# Antibody designs against an SRPBCC domain-containing protein from Bacteroidota

Target sequence: MKTRTLRQTASFTATPKEVYDLLMDSRKHGKLVGGKVTMSRKAGGKFNVFDGYCHGYNIQLVEGKKIVQAWHFAEDGWPEDHFSTCTFTFQKSATGTRLTFVQQGIPDHLVESLKGGWKQYYWEPMKLQLSRK

Starting antibody Fv, with each chain numbered sequentially: VH: EVQLVESGGGLVQPGGSLRLSCAASGFIFNRGSTHWVRQAPGKGLEWVAYIISAHNYKSYADSVKGRFTISADTSKNTAYLQMNSLRAEDTAVYYCARRRQVDYGSDDLSSLDGLEYWGQGTLVTVSS VL: DIQMTQSPSSLSASVGDRVTITCRASQSIDDDLAWYQQKPGKAPKLLIYSASNLASGVPSRFSGSRSGTDFTLTISSLQPEDFATYYCQQYYTSPYTFGQGTKVEIK

The two are predicted to dock like this:
């Protein structure tokens, strides 16, 4: 199976810890995506989105700085035992946080769908959910 | 104000088909879920299915899996329940319901919780 | 599937009485439990979410609590408009099952 890598960036006015915590907190992450999320805060711990539609486990966690996770999507043509690797890197900026996102191992036919999906369902609503005042 | 209105109920013979609609007014198709809940005459509530329209993610109760299909048309703010191979035990009032709308600008997490908005229900009768 | 066992199935009470309804989950569901009120011919109305939080516009005489897998709805002083059927529902995992209901009747 051919796979591809997706790379995206986004900027937020919140601190790196606040952006990190949004993604690692089950209820904040669930609010973001509009569905149930269970998220372990431990390396090796499991997570689920939408009762396992998206699921995986944490590979590396550096609080406020980095999240590395294995992600499986229950989509047609995604092998049951295949996981992509998602890396979220948070850097402090003058106005808040710059996120760099890299997803390796995406089944080739799903790249454009996931490219749009991360922007529409994660980065854009994260700007709204994190921009309080 | 959020308002949900079901339609499409009626009398149908066993083995028949019927499509229910849940029309939403107000802004509720953002990033939430729409649920169908039914209640047989004189009985309790039974959860049937839901859809997270933004992701086209669907889940069904075992009693309807393979016979019912939930869908949504976000351009019309409407969810649908296609009911095929209907049986007498499918006779019920069918409600559509939604969680509270997401307010990204607040600390409120209640959009993840119980079903805040309900329609009036539509009666489906499956009888020879 | 998670079964929700509600008790009692019905009760009779007078205005001003304290009423307690319980709901037991067949497994842990954290605080992912809601309570609904339903009057005849009407849709259910959300009373309590996340086990103990009052929904918007719900009178403070209603309260919810949790002990392990046991959940309780309490009406501290029953009012005439509280005669209805009450349902619990878990939303921890699909299917999001309801309890069988508790009918509260005037004595």
């Amino acid at each position: 199976m051919k796979t591809r890598t997706l790379r995206q960036t986004a900027s937020f006015t919140a601190t790196p810890k606040e952006v990190y915590d949004l993604l690692m907190d089950s209820r904040k992450h669930g609010k973001l995506v509009g569905g149930k999320v269970t998220m372990s805060r431990k390396a090796g711990g499991k997570f689920n989105v939408f009762d396992g539609y998206c699921h995986g486990y944490n590979i590396q966690l550096v609080e406020g700085k980095k999240i590395v996770q294995a992600w499986h999507f229950a989509e047609d043509g995604w092998p049951e035992d295949h996981f992509s690797t998602c890396t979220f890197t948070f850097q402090k900026s003058a106005t808040g946080t710059r996120l760099t996102f890299v997803q390796q191992g995406i089944p080739d036919h799903l790249v454009e769908s996931l490219k749009g999906g991360w922007k529409q369902y994660y980065w854009e609503p994260m700007k709204l959910q994190l921009s309080r005042k | 104000e959020v308002q949900l209105v079901e339609s499409g109920g009626g009398l149908v013979q066993p083995g028949g088909s019927l499509r229910l609609s849940c029309a939403a007014s107000g802004f509720i198709f953002n990033r939430g879920s729409t649920h169908w809940v039914r209640q047989a005459p004189g009985k309790g509530l039974e959860w049937v299915a839901y859809i997270i329209s933004a992701h086209n993610y669907k889940s069904y109760a075992d009693s309807v899996k393979g016979r019912f299909t939930i869908s949504a048309d976000t351009s019309k703010n409407t969810a649908y329940l296609q009911m095929n191979s209907l049986r007498a035990e499918d006779t019920a009032v069918y409600y559509c319901a939604r969680r509270r709308q997401v307010d990204y600008g607040s600390d409120d997490l209640s959009s993840l919780d119980g079903l805040e908005y309900w329609g009036q229900g539509t009666l489906v009768t499956v009888s020879s | 599937d998670i079964q929700m066992t509600q008790s009692p199935s019905s009760l009779s009470a007078s205005v001003g009485d304290r009423v307690t309804i319980t709901c037991r989950a067949s497994q842990s569901i954290d605080d992912d439990l809601a309570w609904y009120q339903q009057k005849p011919g009407k849709a259910p109305k959300l009373l309590i979410y996340s086990a103990s939080n009052l929904a918007s516009g719900v009178p403070s005489r209603f309260s919810g609590s949790r002990s392990g897998t046991d959940f309780t709805l309490t009406i501290s002083s029953l009012q005439p408009e509280d005669f209805a059927t009450y349902y619990c529902q878990q939303y921890y995992t699909s299917p999001y099952t309801f309890g069988q209901g508790t009918k509260v009747e005037i004595k």

All structures and binding outcomes here come from computational prediction, not from measurement.

## 1. Heavy-chain I52→S

Is heavy-chain I52→S predicted to let the binder engage the target more strongly?

Yes, more strongly, and this design becomes the running best. In CDR-H2, isoleucine rests against target F50, whereas the smaller serine only grazes it. Heavy-chain Y57 gains contact with target D51. The extra room may let the loop settle differently, though the contacts do not clearly explain the gain.

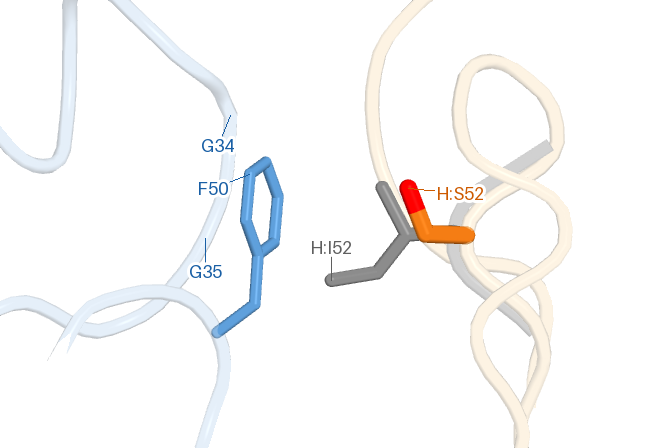
Heavy-chain I52→S near target G34, G35 and F50, with the old side chain gray, the new one orange and target residues blue. Dashes in these pictures mark polar contacts in a single prediction; the text follows the consensus of the predictions, so the two can differ.

## 2. Heavy-chain L109→D

Is heavy-chain L109→D tolerated without loss of predicted affinity?

No, much is lost, and the replacement is dropped. This CDR-H3 leucine lies against target R27 and K31, and with aspartate the binder cannot be placed reliably. Despite their positive charges, these long side chains may serve mainly as a nonpolar surface in this pose.

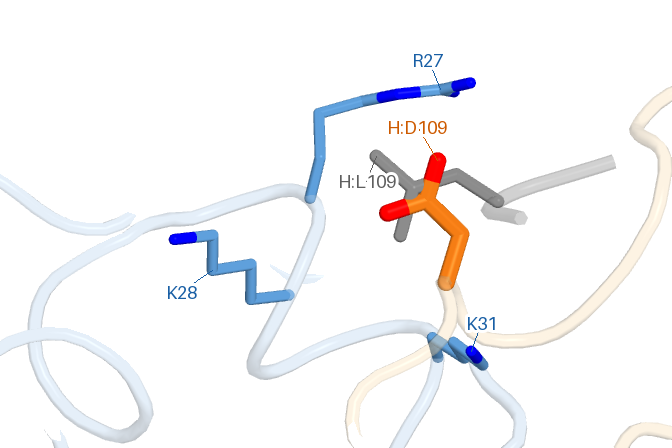
Heavy-chain L109→D laid onto the earlier pose, with target R27, K28 and K31.

## 3. Heavy-chain Y57→T, light-chain Y92→V and Y96→R

Are heavy-chain Y57→T and light-chain Y92→V and Y96→R bad news for binding?

Yes, predicted binding suffers badly, and none is kept. Heavy-chain Y57 covers target F50, D51 and Y53. In CDR-L3, Y92 makes a backbone hydrogen bond with target K36, and Y96 hydrogen-bonds to target D51. Removing three aromatic rings leaves no dependable pose, and no single replacement can be blamed.

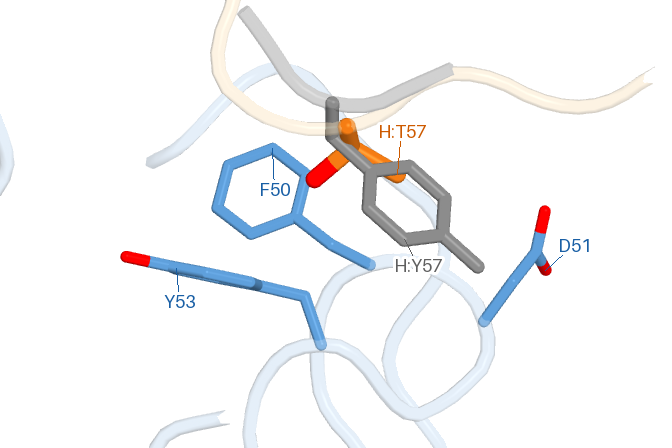
Heavy-chain Y57→T laid onto the earlier pose, with target F50, D51 and Y53.

## 4. Light-chain Y91→D

Is the light-chain Y91→D variant an improvement or a regression over the running best?

A large regression in predicted binding, so tyrosine stays. This CDR-L3 residue only brushes target K36. Aspartate could in principle pair with that lysine, but the modelled complex becomes uncertain. So faint an original contact does not explain the loss.

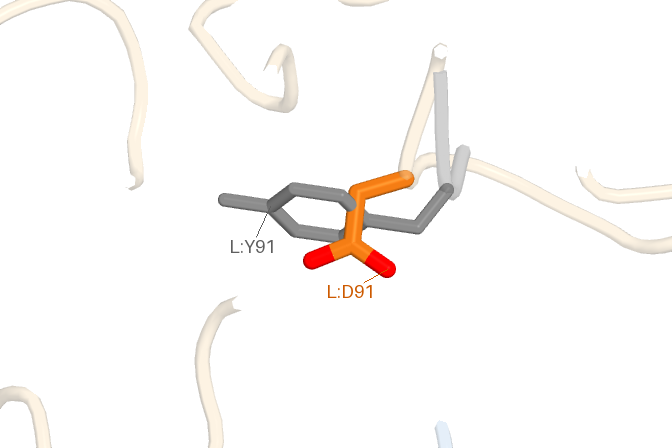
Light-chain Y91→D laid onto the earlier pose, with no target residue near enough to be drawn.

## 5. Heavy-chain D107→N and L112→F, light-chain S94→T

Should heavy-chain D107→N and L112→F, with light-chain S94→T, strengthen engagement of the target?

No, the computed binding is weaker, and all are discarded. In CDR-H3, position 107 skims target K31 either way, while F112 trades leucine's contacts with target R27 and G30 for G34, retaining K31. Light-chain position 94 loses its faint touch on target D51.

The pose shifts. Heavy-chain R99 gains a hydrogen bond to the target G34 backbone, but heavy-chain D113 loses its salt bridge to target R27, and two backbone hydrogen bonds to target Q129 disappear. These losses may outweigh the gains.

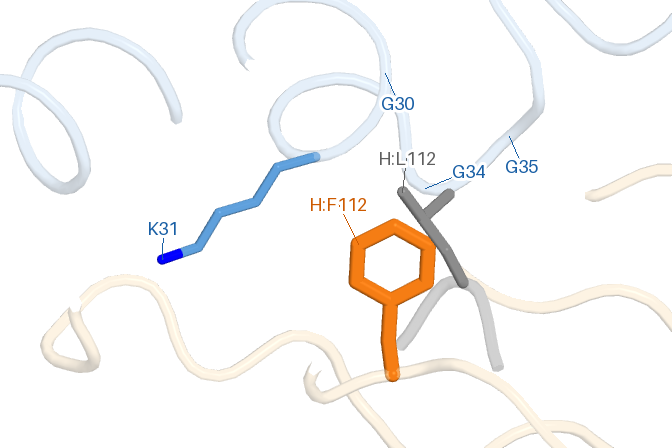
Heavy-chain L112→F with the old binder laid onto the new pose, beside target G30, K31, G34 and G35.

## 6. Heavy-chain S52→I and H55→F, light-chain Y91→D

Are heavy-chain S52→I and H55→F, with light-chain Y91→D, tolerated without loss of affinity?

Yes, and predicted affinity even improves greatly, making this the running best. Heavy-chain I52 again rests on target F50. Its CDR-H2 neighbor F55 keeps histidine's contacts with target F50 and Y121 and adds Y53, while light-chain D91 forms a salt bridge with target K36.

The binder moves, giving up hydrogen bonds to target Q120 and Y121 while heavy-chain S33 and Y50 gain bonds to target D51. Since Y91→D alone hurts and serine earlier beats isoleucine, the benefit probably depends on the combination and its new pose.

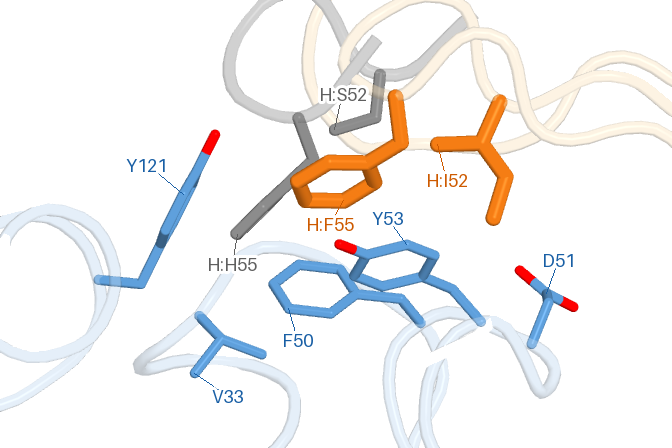
Heavy-chain H55→F and S52→I with target V33, F50, D51, Y53 and Y121.

## 7. Heavy-chain L109→D

On this background, is heavy-chain L109→D bad news for binding?

No, good news: predicted binding rises, and the replacement is carried forward. Leucine now scarcely reaches target R27. Aspartate makes a backbone hydrogen bond with it and a salt bridge with target K31. Heavy-chain Y104 also gains contact with target L128, and heavy-chain D107 pairs with target R132. Unlike in design 2, there is little leucine packing to sacrifice, which plausibly explains the reversal.

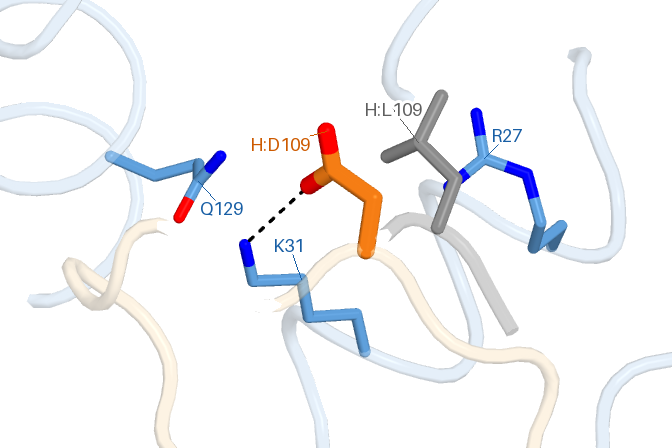
Heavy-chain L109→D with target R27, K31 and Q129.

## 8. Heavy-chain D113→N

For binding, is heavy-chain D113→N an improvement or a regression over the running best?

A predicted regression, so aspartate stays. Its salt bridge from CDR-H3 to target K36 becomes a hydrogen bond. Light-chain D91 gains a backbone hydrogen bond with K36, while light-chain Y92 loses one with target N48. Because asparagine is similar in size but neutral, the charge probably matters.

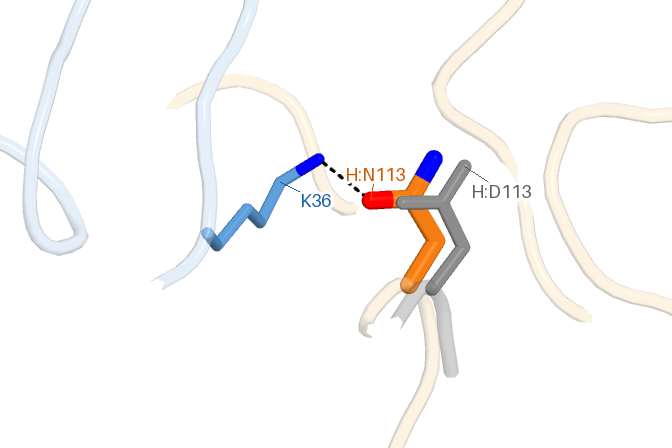
Heavy-chain D113→N beside target K36.

## 9. Heavy-chain S33→V and G105→F, light-chain D91→Y

Will heavy-chain S33→V and G105→F, with light-chain D91→Y, give a stronger hold on the target?

No, the predicted hold is far weaker, and the set is rejected. No trustworthy pose emerges. In CDR-H1, valine lacks the hydroxyl that S33 offers target D51. Phenylalanine may crowd CDR-H3 where G105 makes backbone hydrogen bonds with target Q129 and R132. Tyrosine cannot reproduce the light-chain D91 salt bridge to target K36. Any of these could contribute.

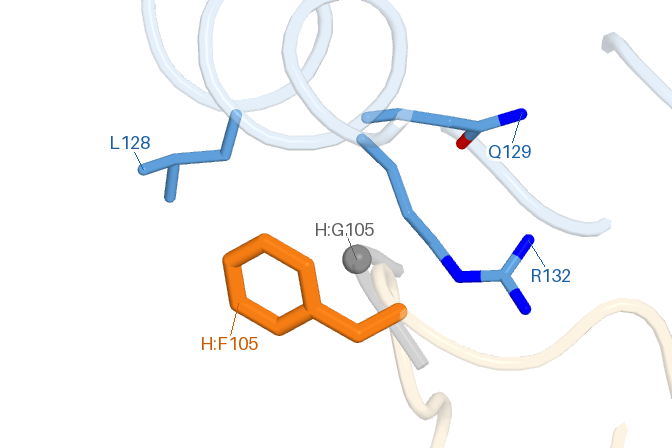
Heavy-chain G105→F with target L128, Q129 and R132.

## 10. Heavy-chain D107→N

Can heavy-chain D107→N be made without losing affinity?

Yes, predicted affinity is about unchanged, and the running best stands. The salt bridge to target R132 gives way to glancing contacts with K31 and R132. This pair apparently adds little, perhaps because water competes for both charges.

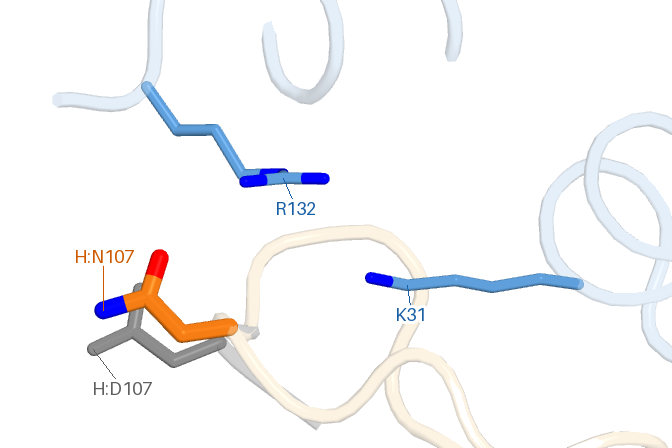
Heavy-chain D107→N with target K31 and R132.

## 11. Heavy-chain F55→L

Does heavy-chain F55→L spell trouble for binding?

Yes, modelled binding suffers, and phenylalanine is retained. Leucine reaches the same target residues, F50, Y53 and Y121, and heavy-chain G32 even gains a backbone hydrogen bond with target G34. Those contacts do not explain the decline, but a broad, flat ring may fit this aromatic cluster better.

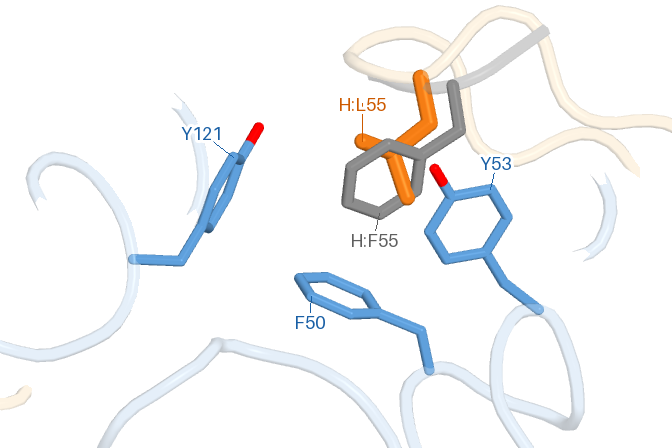
Heavy-chain F55→L with target F50, Y53 and Y121.

## 12. Heavy-chain Y50→F

Is heavy-chain Y50→F a step forward or back from the running best?

A step forward in predicted binding, and it becomes the running best. Removing this CDR-H2 hydroxyl ends a hydrogen bond to the target D51 backbone, though the ring stays against D51. Heavy-chain Y57 gains a bond to the target G52 backbone, and light-chain D91 loses some packing with target K36. The hydroxyl seems dispensable, and its removal may let Y57 sit better.

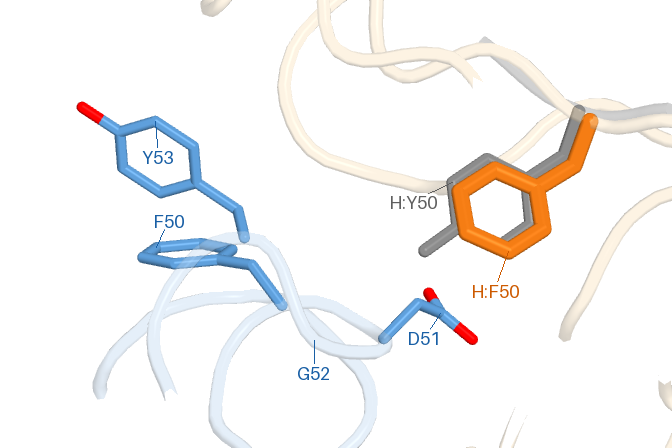
Heavy-chain Y50→F with target F50, D51, G52 and Y53.

## 13. Light-chain Y92→N

Will light-chain Y92→N let the binder engage the target more strongly?

No, about as strongly in the prediction, so it is not adopted. Tyrosine's backbone hydrogen bond with target N48 is lost, and asparagine only grazes target T38 and N48. Neither ring nor bond appears essential in this pose.

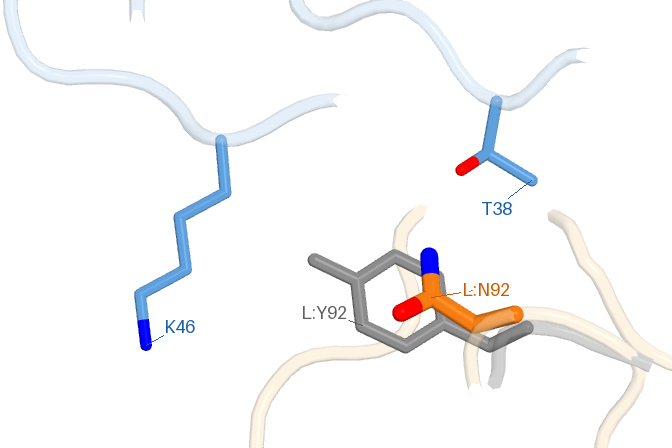
Light-chain Y92→N with target T38 and K46.

## 14. Heavy-chain D107→G, L112→M and D113→G

Are heavy-chain D107→G, L112→M and D113→G tolerated without loss of affinity?

No, predicted affinity falls, and the running best stands. Position 107 hardly meets target K31 before or after. Leucine 112 covers target G30, G34 and G35, but methionine keeps only G35. Glycine 113 forfeits the salt bridge to target K36, and heavy-chain D109 loses its own to K31. The result agrees with design 8, although the three effects cannot be separated.

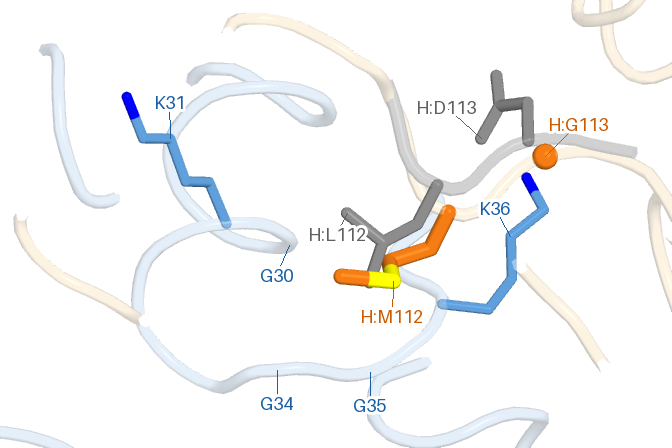
Heavy-chain L112→M and D113→G with target G30, K31, G34, G35 and K36.

## What this target wants

Design 12 is the best overall, with a confidently modelled interface and far better predicted binding than the start. It carries heavy-chain Y50→F, H55→F and L109→D, plus light-chain Y91→D.

Final sequences: VH: EVQLVESGGGLVQPGGSLRLSCAASGFIFNRGSTHWVRQAPGKGLEWVAFIISAFNYKSYADSVKGRFTISADTSKNTAYLQMNSLRAEDTAVYYCARRRQVDYGSDDDSSLDGLEYWGQGTLVTVSS VL: DIQMTQSPSSLSASVGDRVTITCRASQSIDDDLAWYQQKPGKAPKLLIYSASNLASGVPSRFSGSRSGTDFTLTISSLQPEDFATYYCQQDYTSPYTFGQGTKVEIK

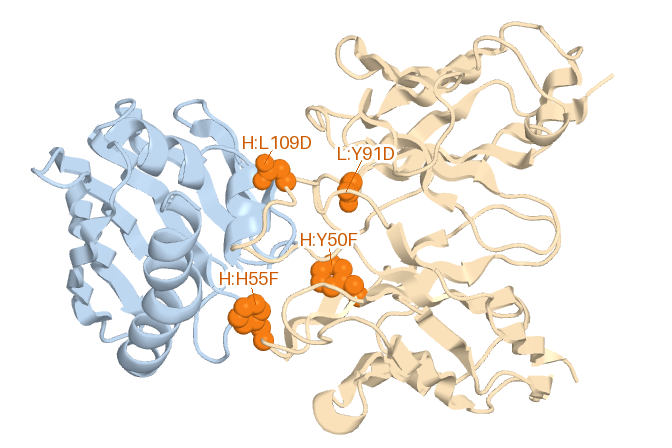
The final complex, with the target pale blue, the binder pale orange and side chains that differ from the start as orange spheres.

The predictions favor aromatic rings against target F50, Y53 and Y121, especially phenylalanine at heavy-chain 55, flanked by I52 and Y57. At target D51, they favor phenylalanine at heavy-chain 50, with polar partners supplied by heavy-chain S33 and R99 and light-chain Y96.

They also favor acidic partners for the target's lysines: heavy-chain D109 for K31, and heavy-chain D113 alongside light-chain D32 and D91 for K36. Heavy-chain L112 covers the target's glycines, and heavy-chain Y104 meets its nonpolar L32, P125 and L128. Heavy-chain 107 and light-chain 92 each tolerate asparagine.

The predictions argue against neutralizing heavy-chain D113, shrinking heavy-chain F55 to leucine, or stripping several interface tyrosines together. They also warn against assuming that a charge helps in every pose, since aspartates at heavy-chain 109 and light-chain 91 belong to better designs only once the binder has shifted.